On NudC domain-containing protein 2, the binder covers a patch of β-strands flanked by two short helical segments, one in a basic region and the other acidic. The binder, a 64-residue miniprotein, meets this surface with its second and third helices.

Target sequence: MSAPFEERSGVVPCGTPWGRWYQTLEEVFIEVQVPPGTRAKDVRCSLQSRRVALSVGGRDVLQGNLFDSTIADEGTWTLEDRKLIRIVLMKTNRDAGNCWTSLLENEYAADPWVQDQMQRKLTLERFQREASQRPPPAACTLCLQTRVMVMKAT

Starting binder: LRFLLRLRGRLSPELWKKVMRKVRIFIRAFRARNGDRGAELSEDDEEQLEVQVEYAIEVYREQQ

The predicted pose of the binder on its target:
């Protein structure tokens, strides 16, 4: 059972000069900090299958070719609390081995430690998806129960 | 959403479908952020959706 926290402890963010990005098997999230008082009309955001472009107040914040393809019609952005833009992209390739090591082809790469943590998170997500397609082994079930009990005690 | 009423009938059926898809996806993202606290968008949320729709229309027409 997930905790009631608003942020899941499982997200592995990659920091950038403008905010952060992170991913799941199926999605890429981009969070951009903007000046207080930024309005939606100040924002231009283009989400294409292999390209993203974001400008705020006429200044280019983020643009370039994405690491891998996305489904353009499934992407969106929101301006939250007048200080955060959150972009959600849907990956076209949702294979368990498709961990984005950078946000763009040539920019915002995760450092090696973050890349390892991102891969570990996606591997766990793949395992959980595979387990829902078949029953988990009894040994794995006992291991998970033990670990969860220890974490809840802390 | 009042701005959708202004657009209804002024867009080709194909473009209207793309607009409504963007609206649906935006609302889904809004609900994911705010939980299931109702479907009502604030005035600021409606403004940003309108901005996104107008830009999507602009991009679509440039690609035609």
């Amino acid at each position: 059972m997930s905790a009631p926290f608003e942020e899941r402890s499982g997200v592995v963010p990659c920091g950038t000069p403008w905010g952060r990005w992170y991913q799941t098997l199926e999605e890429v999230f981009i969070e951009v900090q903007v000046p207080p008082g930024t309005r939606a009309k100040d924002v231009r955001c283009s989400l294409q299958s292999r390209r993203v472009a974001l400008s705020v107040g006429g200044r280019d914040v983020l643009q370039g070719n994405l690491f891998d393809s996305t489904i353009a019609d499934e992407g969106t952005w929101t301006l939250e609390d007048r200080k955060l833009i959150r972009i959600v992209l849907m990956k076209t390739n949702r294979d368990a081995g498709n961990c984005w090591t950078s946000l763009l082809e040539n920019e915002y790469a995760a450092d090696p430690w973050v890349q390892d943590q991102m891969q570990r998170k996606l591997t766990l997500e793949r395992f959980q998806r595979e387990a829902s397609q078949r029953p988990p082994p009894a040994a794995c079930t006992l291991c998970l129960q033990t670990r969860v009990m220890v974490m809840k005690a802390t | 959403l009042r701005f959708l009423l202004r657009l209804r009938g002024r867009l080709s059926p194909e473009l209207w479908k793309k607009v409504m898809r963007k609206v649906r996806i935006f609302i889904r993202a809004f609900r994911a952020r705010n939980g299931d606290r109702g479907a009502e968008l604030s005035e600021d949320d409606e403004e940003q959706l309108e901005v996104q729709v107008e830009y999507a229309i602009e991009v679509y027409r440039e690609q035609q």

All structures and changes in binding described here are computed, not measured. Each mutant alters the parent, the best binder so far, which is initially the starting sequence.

## Mutant 1: position 55

The mutation Y to I at position 55 replaces a helix 3 ring that packs against target R44 and C45. Predicted affinity decreases, and the parent stays. No reliable pose emerges; a β-branched side chain may fit this helical site poorly.

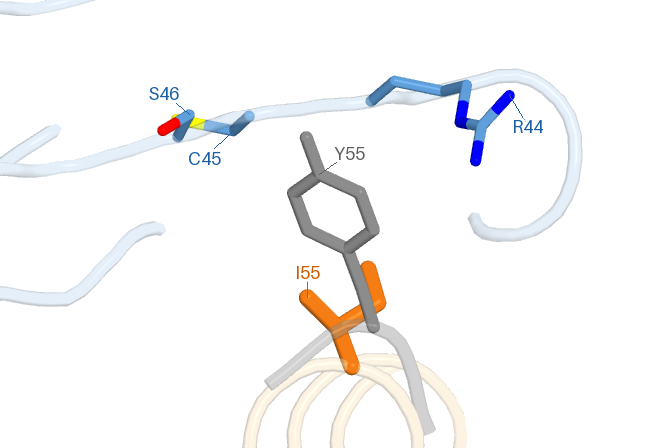
Y to I at position 55 beside target R44, C45 and S46, with the old side chain gray, the new one orange and target residues blue. Only one of the repeated predictions is pictured each time, with dashes for its possible hydrogen bonds; the text counts only contacts that most of the models share.

## Mutant 2: position 52

Binder Q52, on helix 3, rests against target W77 and hydrogen-bonds to its backbone. Changing Q to R at position 52 is expected to reduce affinity greatly, and is discarded. The binding mode becomes uncertain, perhaps because arginine is too long to lie against the strand.

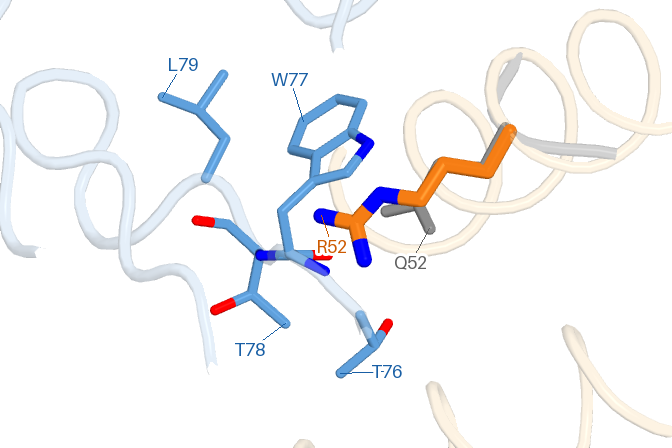
Q to R at position 52, overlaid on the parent's pose, near target T76 to L79.

## Mutant 3: position 25

I to Y at position 25 enlarges a helix 2 residue touching target E74 and T76. Predicted affinity is essentially unchanged, so the parent remains. The tyrosine hydrogen-bonds to E74 and reaches target M90 but leaves T76, plausibly an even trade.

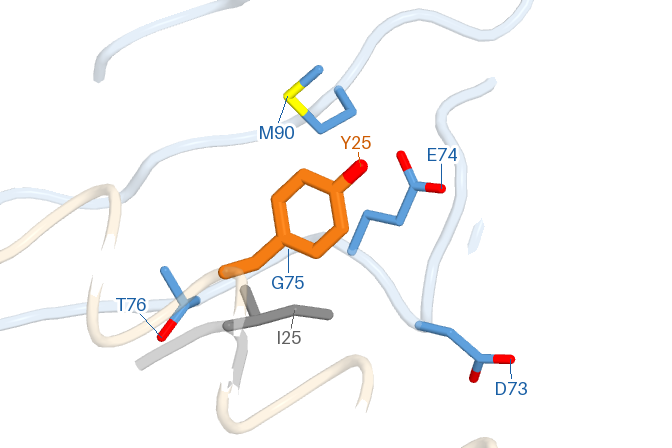
I to Y at position 25, with target E74, T76 and M90.

## Mutant 4: positions 18, 25 and 33

Helix 2 receives K to R at position 18, I to D at position 25 and R to F at position 33. In the parent, K18 grazes target D73, I25 contacts target E74 and T76, and R33 forms a salt bridge with target E80. The predicted effect is negative, and none is kept. No dependable pose results. Aspartate might repel E74, but the mutations cannot be judged separately.

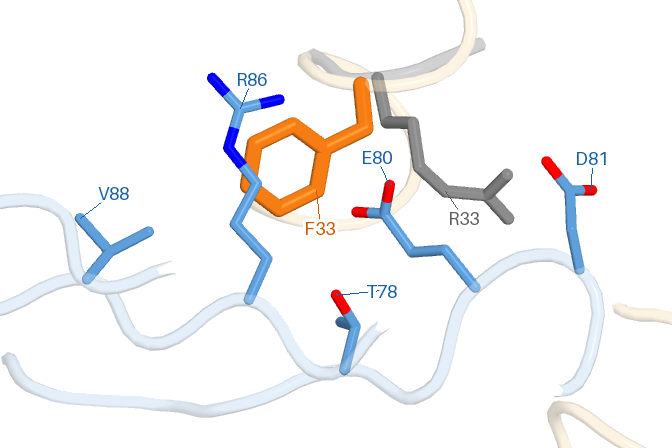
R to F at position 33, overlaid on the parent's pose, near target T78, E80 and R86.

## Mutant 5: positions 22, 47 and 55

This mutant combines K to S at position 22, E to A at position 47 and Y to V at position 55. The lysine and glutamate only brush target G75 and K41, respectively, while the tyrosine covers target R44 and C45. It is predicted to bind much more weakly and is dropped. Its placement is uncertain; valine is β-branched like isoleucine, though any of the three could contribute.

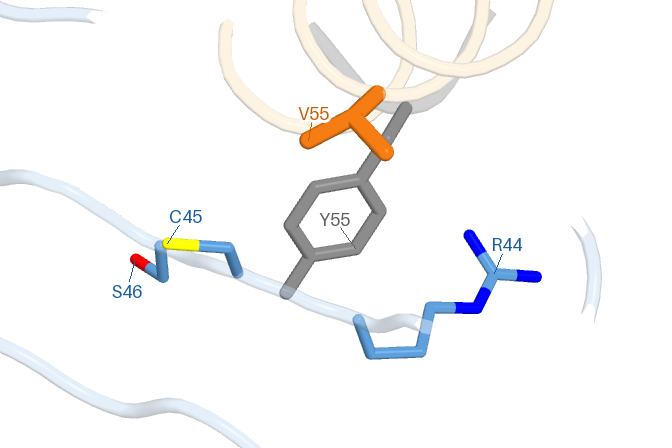
Y to V at position 55, overlaid on the parent's pose, near target R44, C45 and S46.

## Mutant 6: position 21

R to Y at position 21 removes a helix 2 arginine that touches target D73 and pairs with target E74. The predicted effect is neutral, leaving the parent in place. Tyrosine keeps the D73 contact and hydrogen-bonds to E74, apparently compensating for the lost salt bridge.

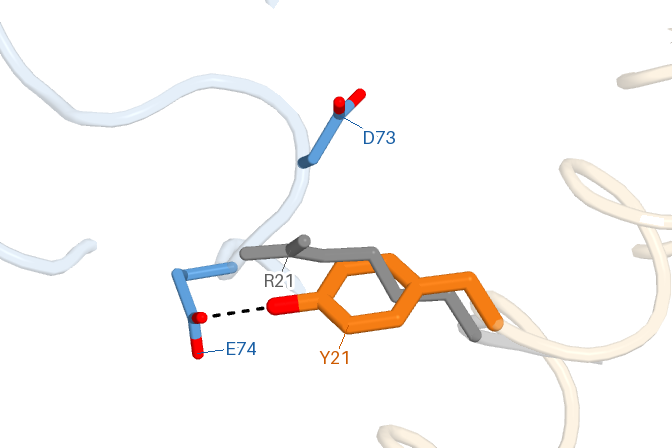
R to Y at position 21, with target D73 and E74.

## Mutant 7: position 33

With R to L at position 33, the binder gives up its ion pair with target E80. Predicted affinity holds steady, and the parent is retained. Leucine settles against target T78 and R86, suggesting that packing can substitute for charge here.

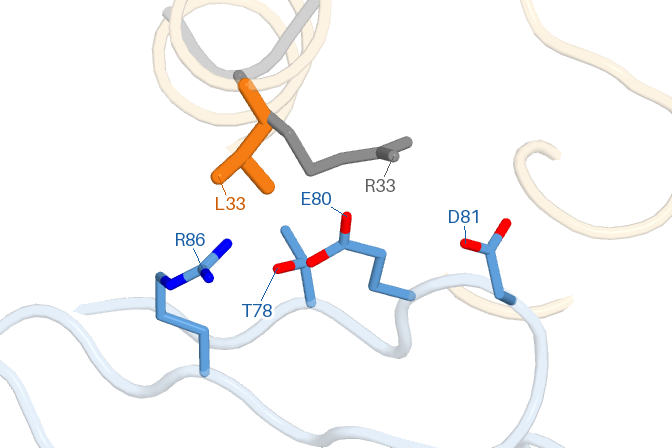
R to L at position 33, with target T78, E80 and R86.

## Mutant 8: position 55

Y to D at position 55 exchanges the ring lying on target R44 and C45 for a small acid. Little change in affinity is expected, and the parent stays. The binder shifts, and aspartate finds no lasting partner. The ring thus seems dispensable, so lost packing alone may not explain the isoleucine result.

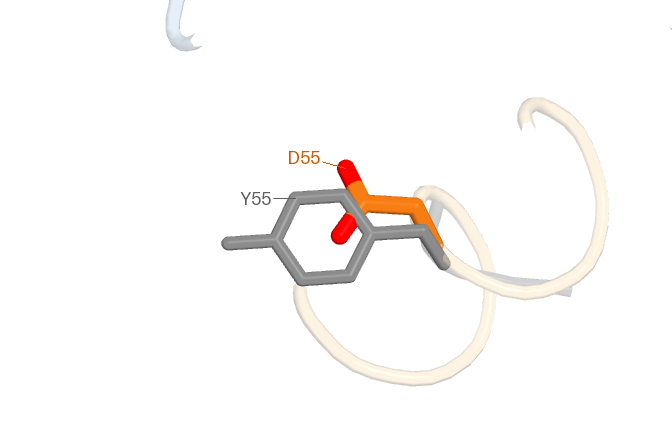
Y to D at position 55, with the parent overlaid on the mutant's pose and no target residue near enough to draw.

## Mutant 9: positions 25, 29 and 48

Here the mutations are I to Q at position 25, A to K at position 29 and Q to E at position 48. Binder I25 contacts target E74 and T76, and binder A29 skims target T76 and T78. Binder Q48 touches target A40, T78 and L79, hydrogen-bonding to the L79 backbone. Predicted affinity decreases sharply, and all are discarded. No trustworthy pose is found; crowding by lysine and burial of glutamate are both possible causes.

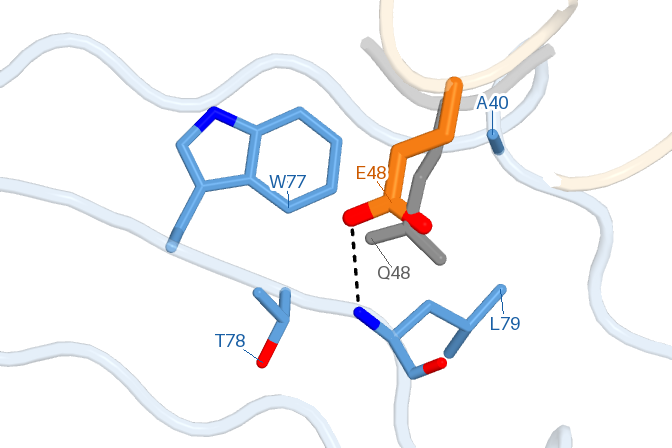
Q to E at position 48, with target A40, T78 and L79.

## Mutant 10: position 47

E to Q at position 47 neutralizes a helix 3 residue that scarcely reaches target K41. The predicted effect is negligible, and the parent stands. Glutamine makes no persistent contact, so little seems at stake in this arrangement.

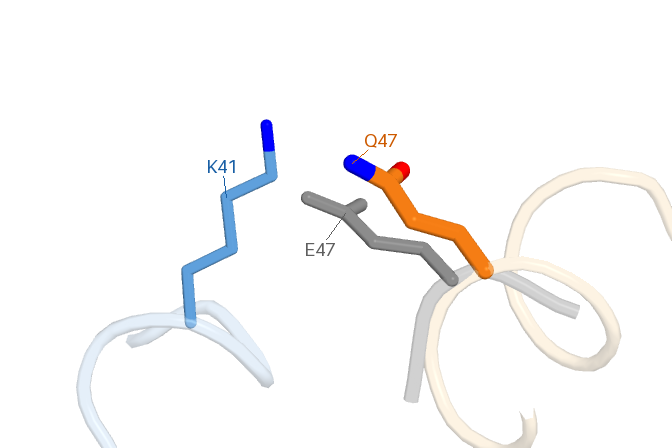
E to Q at position 47, with target K41.

## Mutant 11: position 33

R to K at position 33 preserves the charge paired with target E80. The mutant is predicted to bind about as tightly as the parent, which is kept. Lysine touches E80 without a salt bridge, again suggesting that this pairing contributes little.

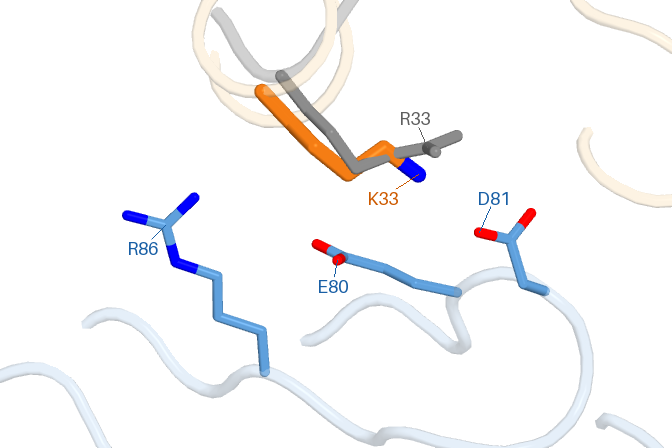
R to K at position 33, with target E80, D81 and R86.

## Mutant 12: positions 21, 52 and 55

R to Y at position 21 accompanies Q to N at position 52 and Y to N at position 55. The old residues engage target D73 and E74, W77, and R44 and C45, respectively. Predicted affinity increases, and this mutant becomes the parent.

Binder Y21 packs against target D73 and E74, hydrogen-bonding to the latter. Binder N52 keeps the bond to the target W77 backbone and adds one to T76, while binder N55 bonds to the target C45 backbone. Elsewhere, binder K22 now bonds to the backbone of target A72, and binder V51 and V59 gain contacts with target W77 and S46. Shorter side chains may seat the helix more closely, but no single mutation can be credited.

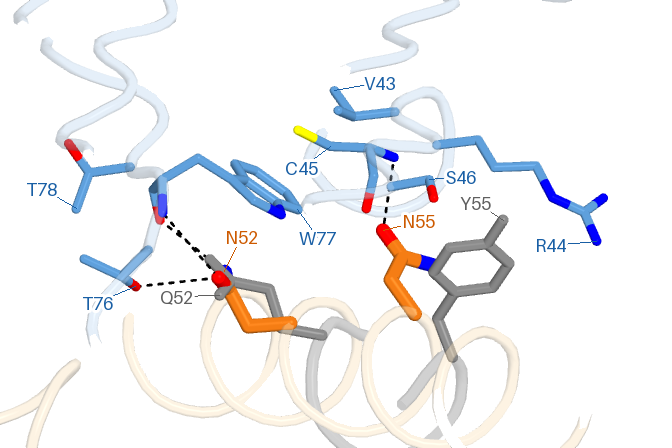
Q to N at position 52 and Y to N at position 55, with target C45, T76 and W77.

## Mutant 13: position 22

K to N at position 22 shortens a helix 2 side chain that hydrogen-bonds to the backbone of target A72 and G75. The predicted effect is strongly negative, so lysine stays. No convincing pose remains; asparagine probably lacks the reach and charge to engage those carbonyls.

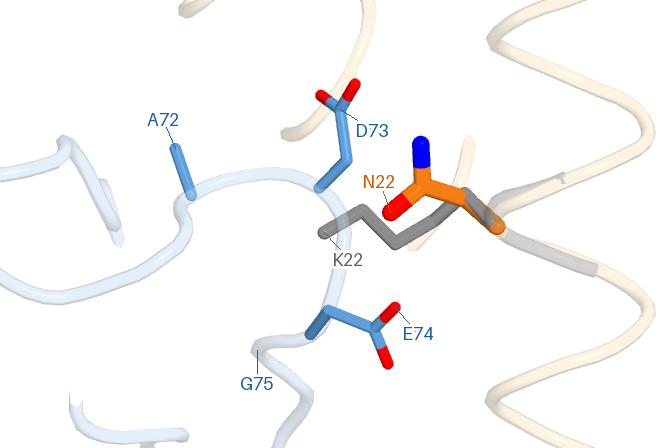
K to N at position 22, overlaid on the parent's pose, near target A72 to G75.

## Mutant 14: position 47

In the present parent, binder E47 forms a salt bridge with target R39. E to Q at position 47 is now expected to reduce affinity, and is rejected. Glutamine merely grazes target A40 and K41. The same mutation was neutral earlier, presumably because there was no ion pair to lose.

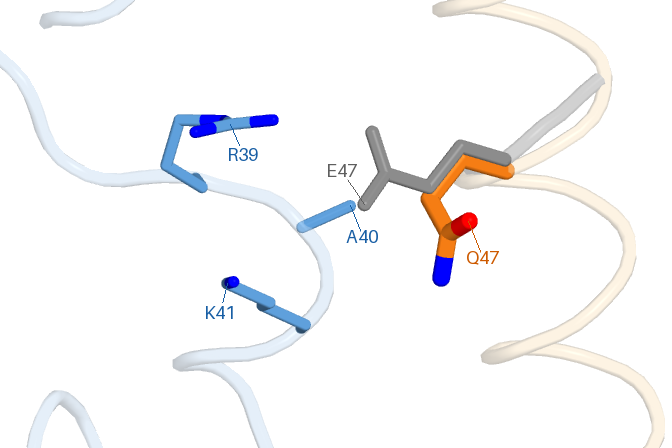
E to Q at position 47, with target R39, A40 and K41.

## Mutant 15: position 18

K to R at position 18 alters a residue now salt-bridged to target D73. The mutant is predicted to bind more tightly and becomes the parent. Arginine keeps the same bridge, so the contacts do not explain the gain, although guanidinium may pair better with the carboxylate.

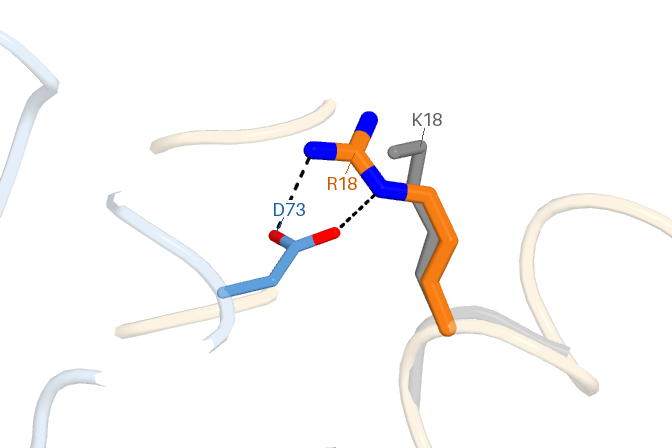
K to R at position 18, with target D73.

## Mutant 16: position 48

Q to A at position 48 removes contacts with target A40, T78 and L79, including the backbone hydrogen bond. The predicted effect is positive, and the mutation is carried forward. Alanine only lightly touches target A40 and W77, while binder R28 and E47 form salt bridges with target E74 and R39. A small, helix-favoring residue may let its neighbors settle.

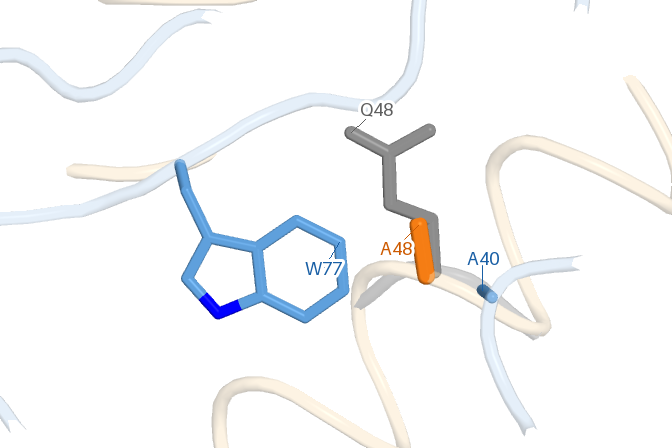
Q to A at position 48, with the parent overlaid on the mutant's pose, near target A40 and W77.

## Mutant 17: positions 22, 25 and 47

K to S at position 22 joins I to R at position 25 and E to R at position 47. The lysine bonds to the backbone of target A72 and G75, the isoleucine contacts target E74 and T76, and the glutamate pairs with target R39. Predicted affinity decreases greatly, and the parent is retained.

The binder shifts, with serine disengaged and R47 no longer paired with target R39. Binder R25 bridges to target E27 and E74, but binder R28 and E58 lose their bridges to target E74 and R44. The new pairs apparently cannot offset these combined losses.

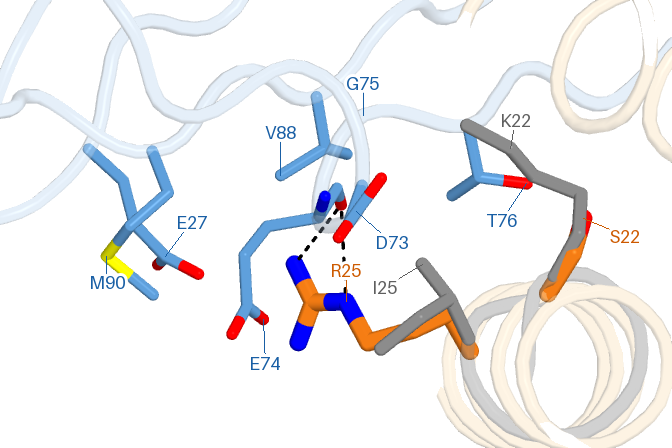
I to R at position 25 and K to S at position 22, with target E27, D73, E74 and G75.

## What the target favors

The best design is mutant 16, carrying R18, Y21, A48, N52 and N55. It is predicted to bind far more tightly than the starting binder.

Final binder: LRFLLRLRGRLSPELWKRVMYKVRIFIRAFRARNGDRGAELSEDDEEALEVNVENAIEVYREQQ

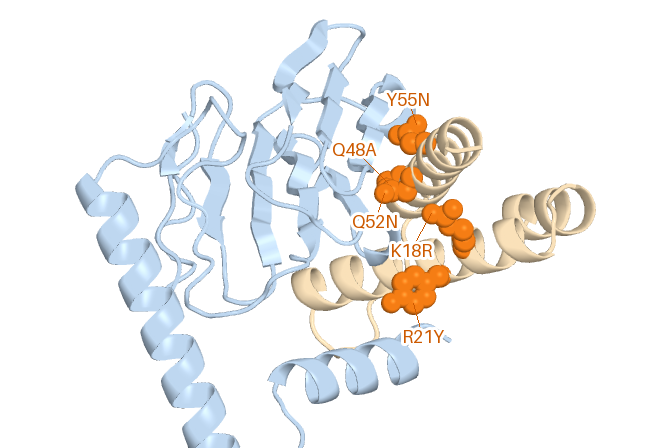
The final complex, with the target pale blue, the binder pale orange and mutated side chains as orange spheres.

On helix 2, the predictions favor long basic side chains facing the target's acidic segment: R18 for target D73, R28 for target E74, and K22 for the neighboring backbone. Position 21 accepts arginine or tyrosine, position 25 isoleucine or tyrosine, and position 33 arginine, lysine or leucine.

On helix 3, they favor compact residues: alanine at 48, V51 against target A40 and W77, and asparagines at 52 and 55, adopted together, bonding to the target's strand backbone. Binder E47 and E58 complement target R39 and R44.

The predictions argue against shortening K22, placing arginine at 52, using β-branched residues at 55, and removing the charge at 47 once it pairs with target R39.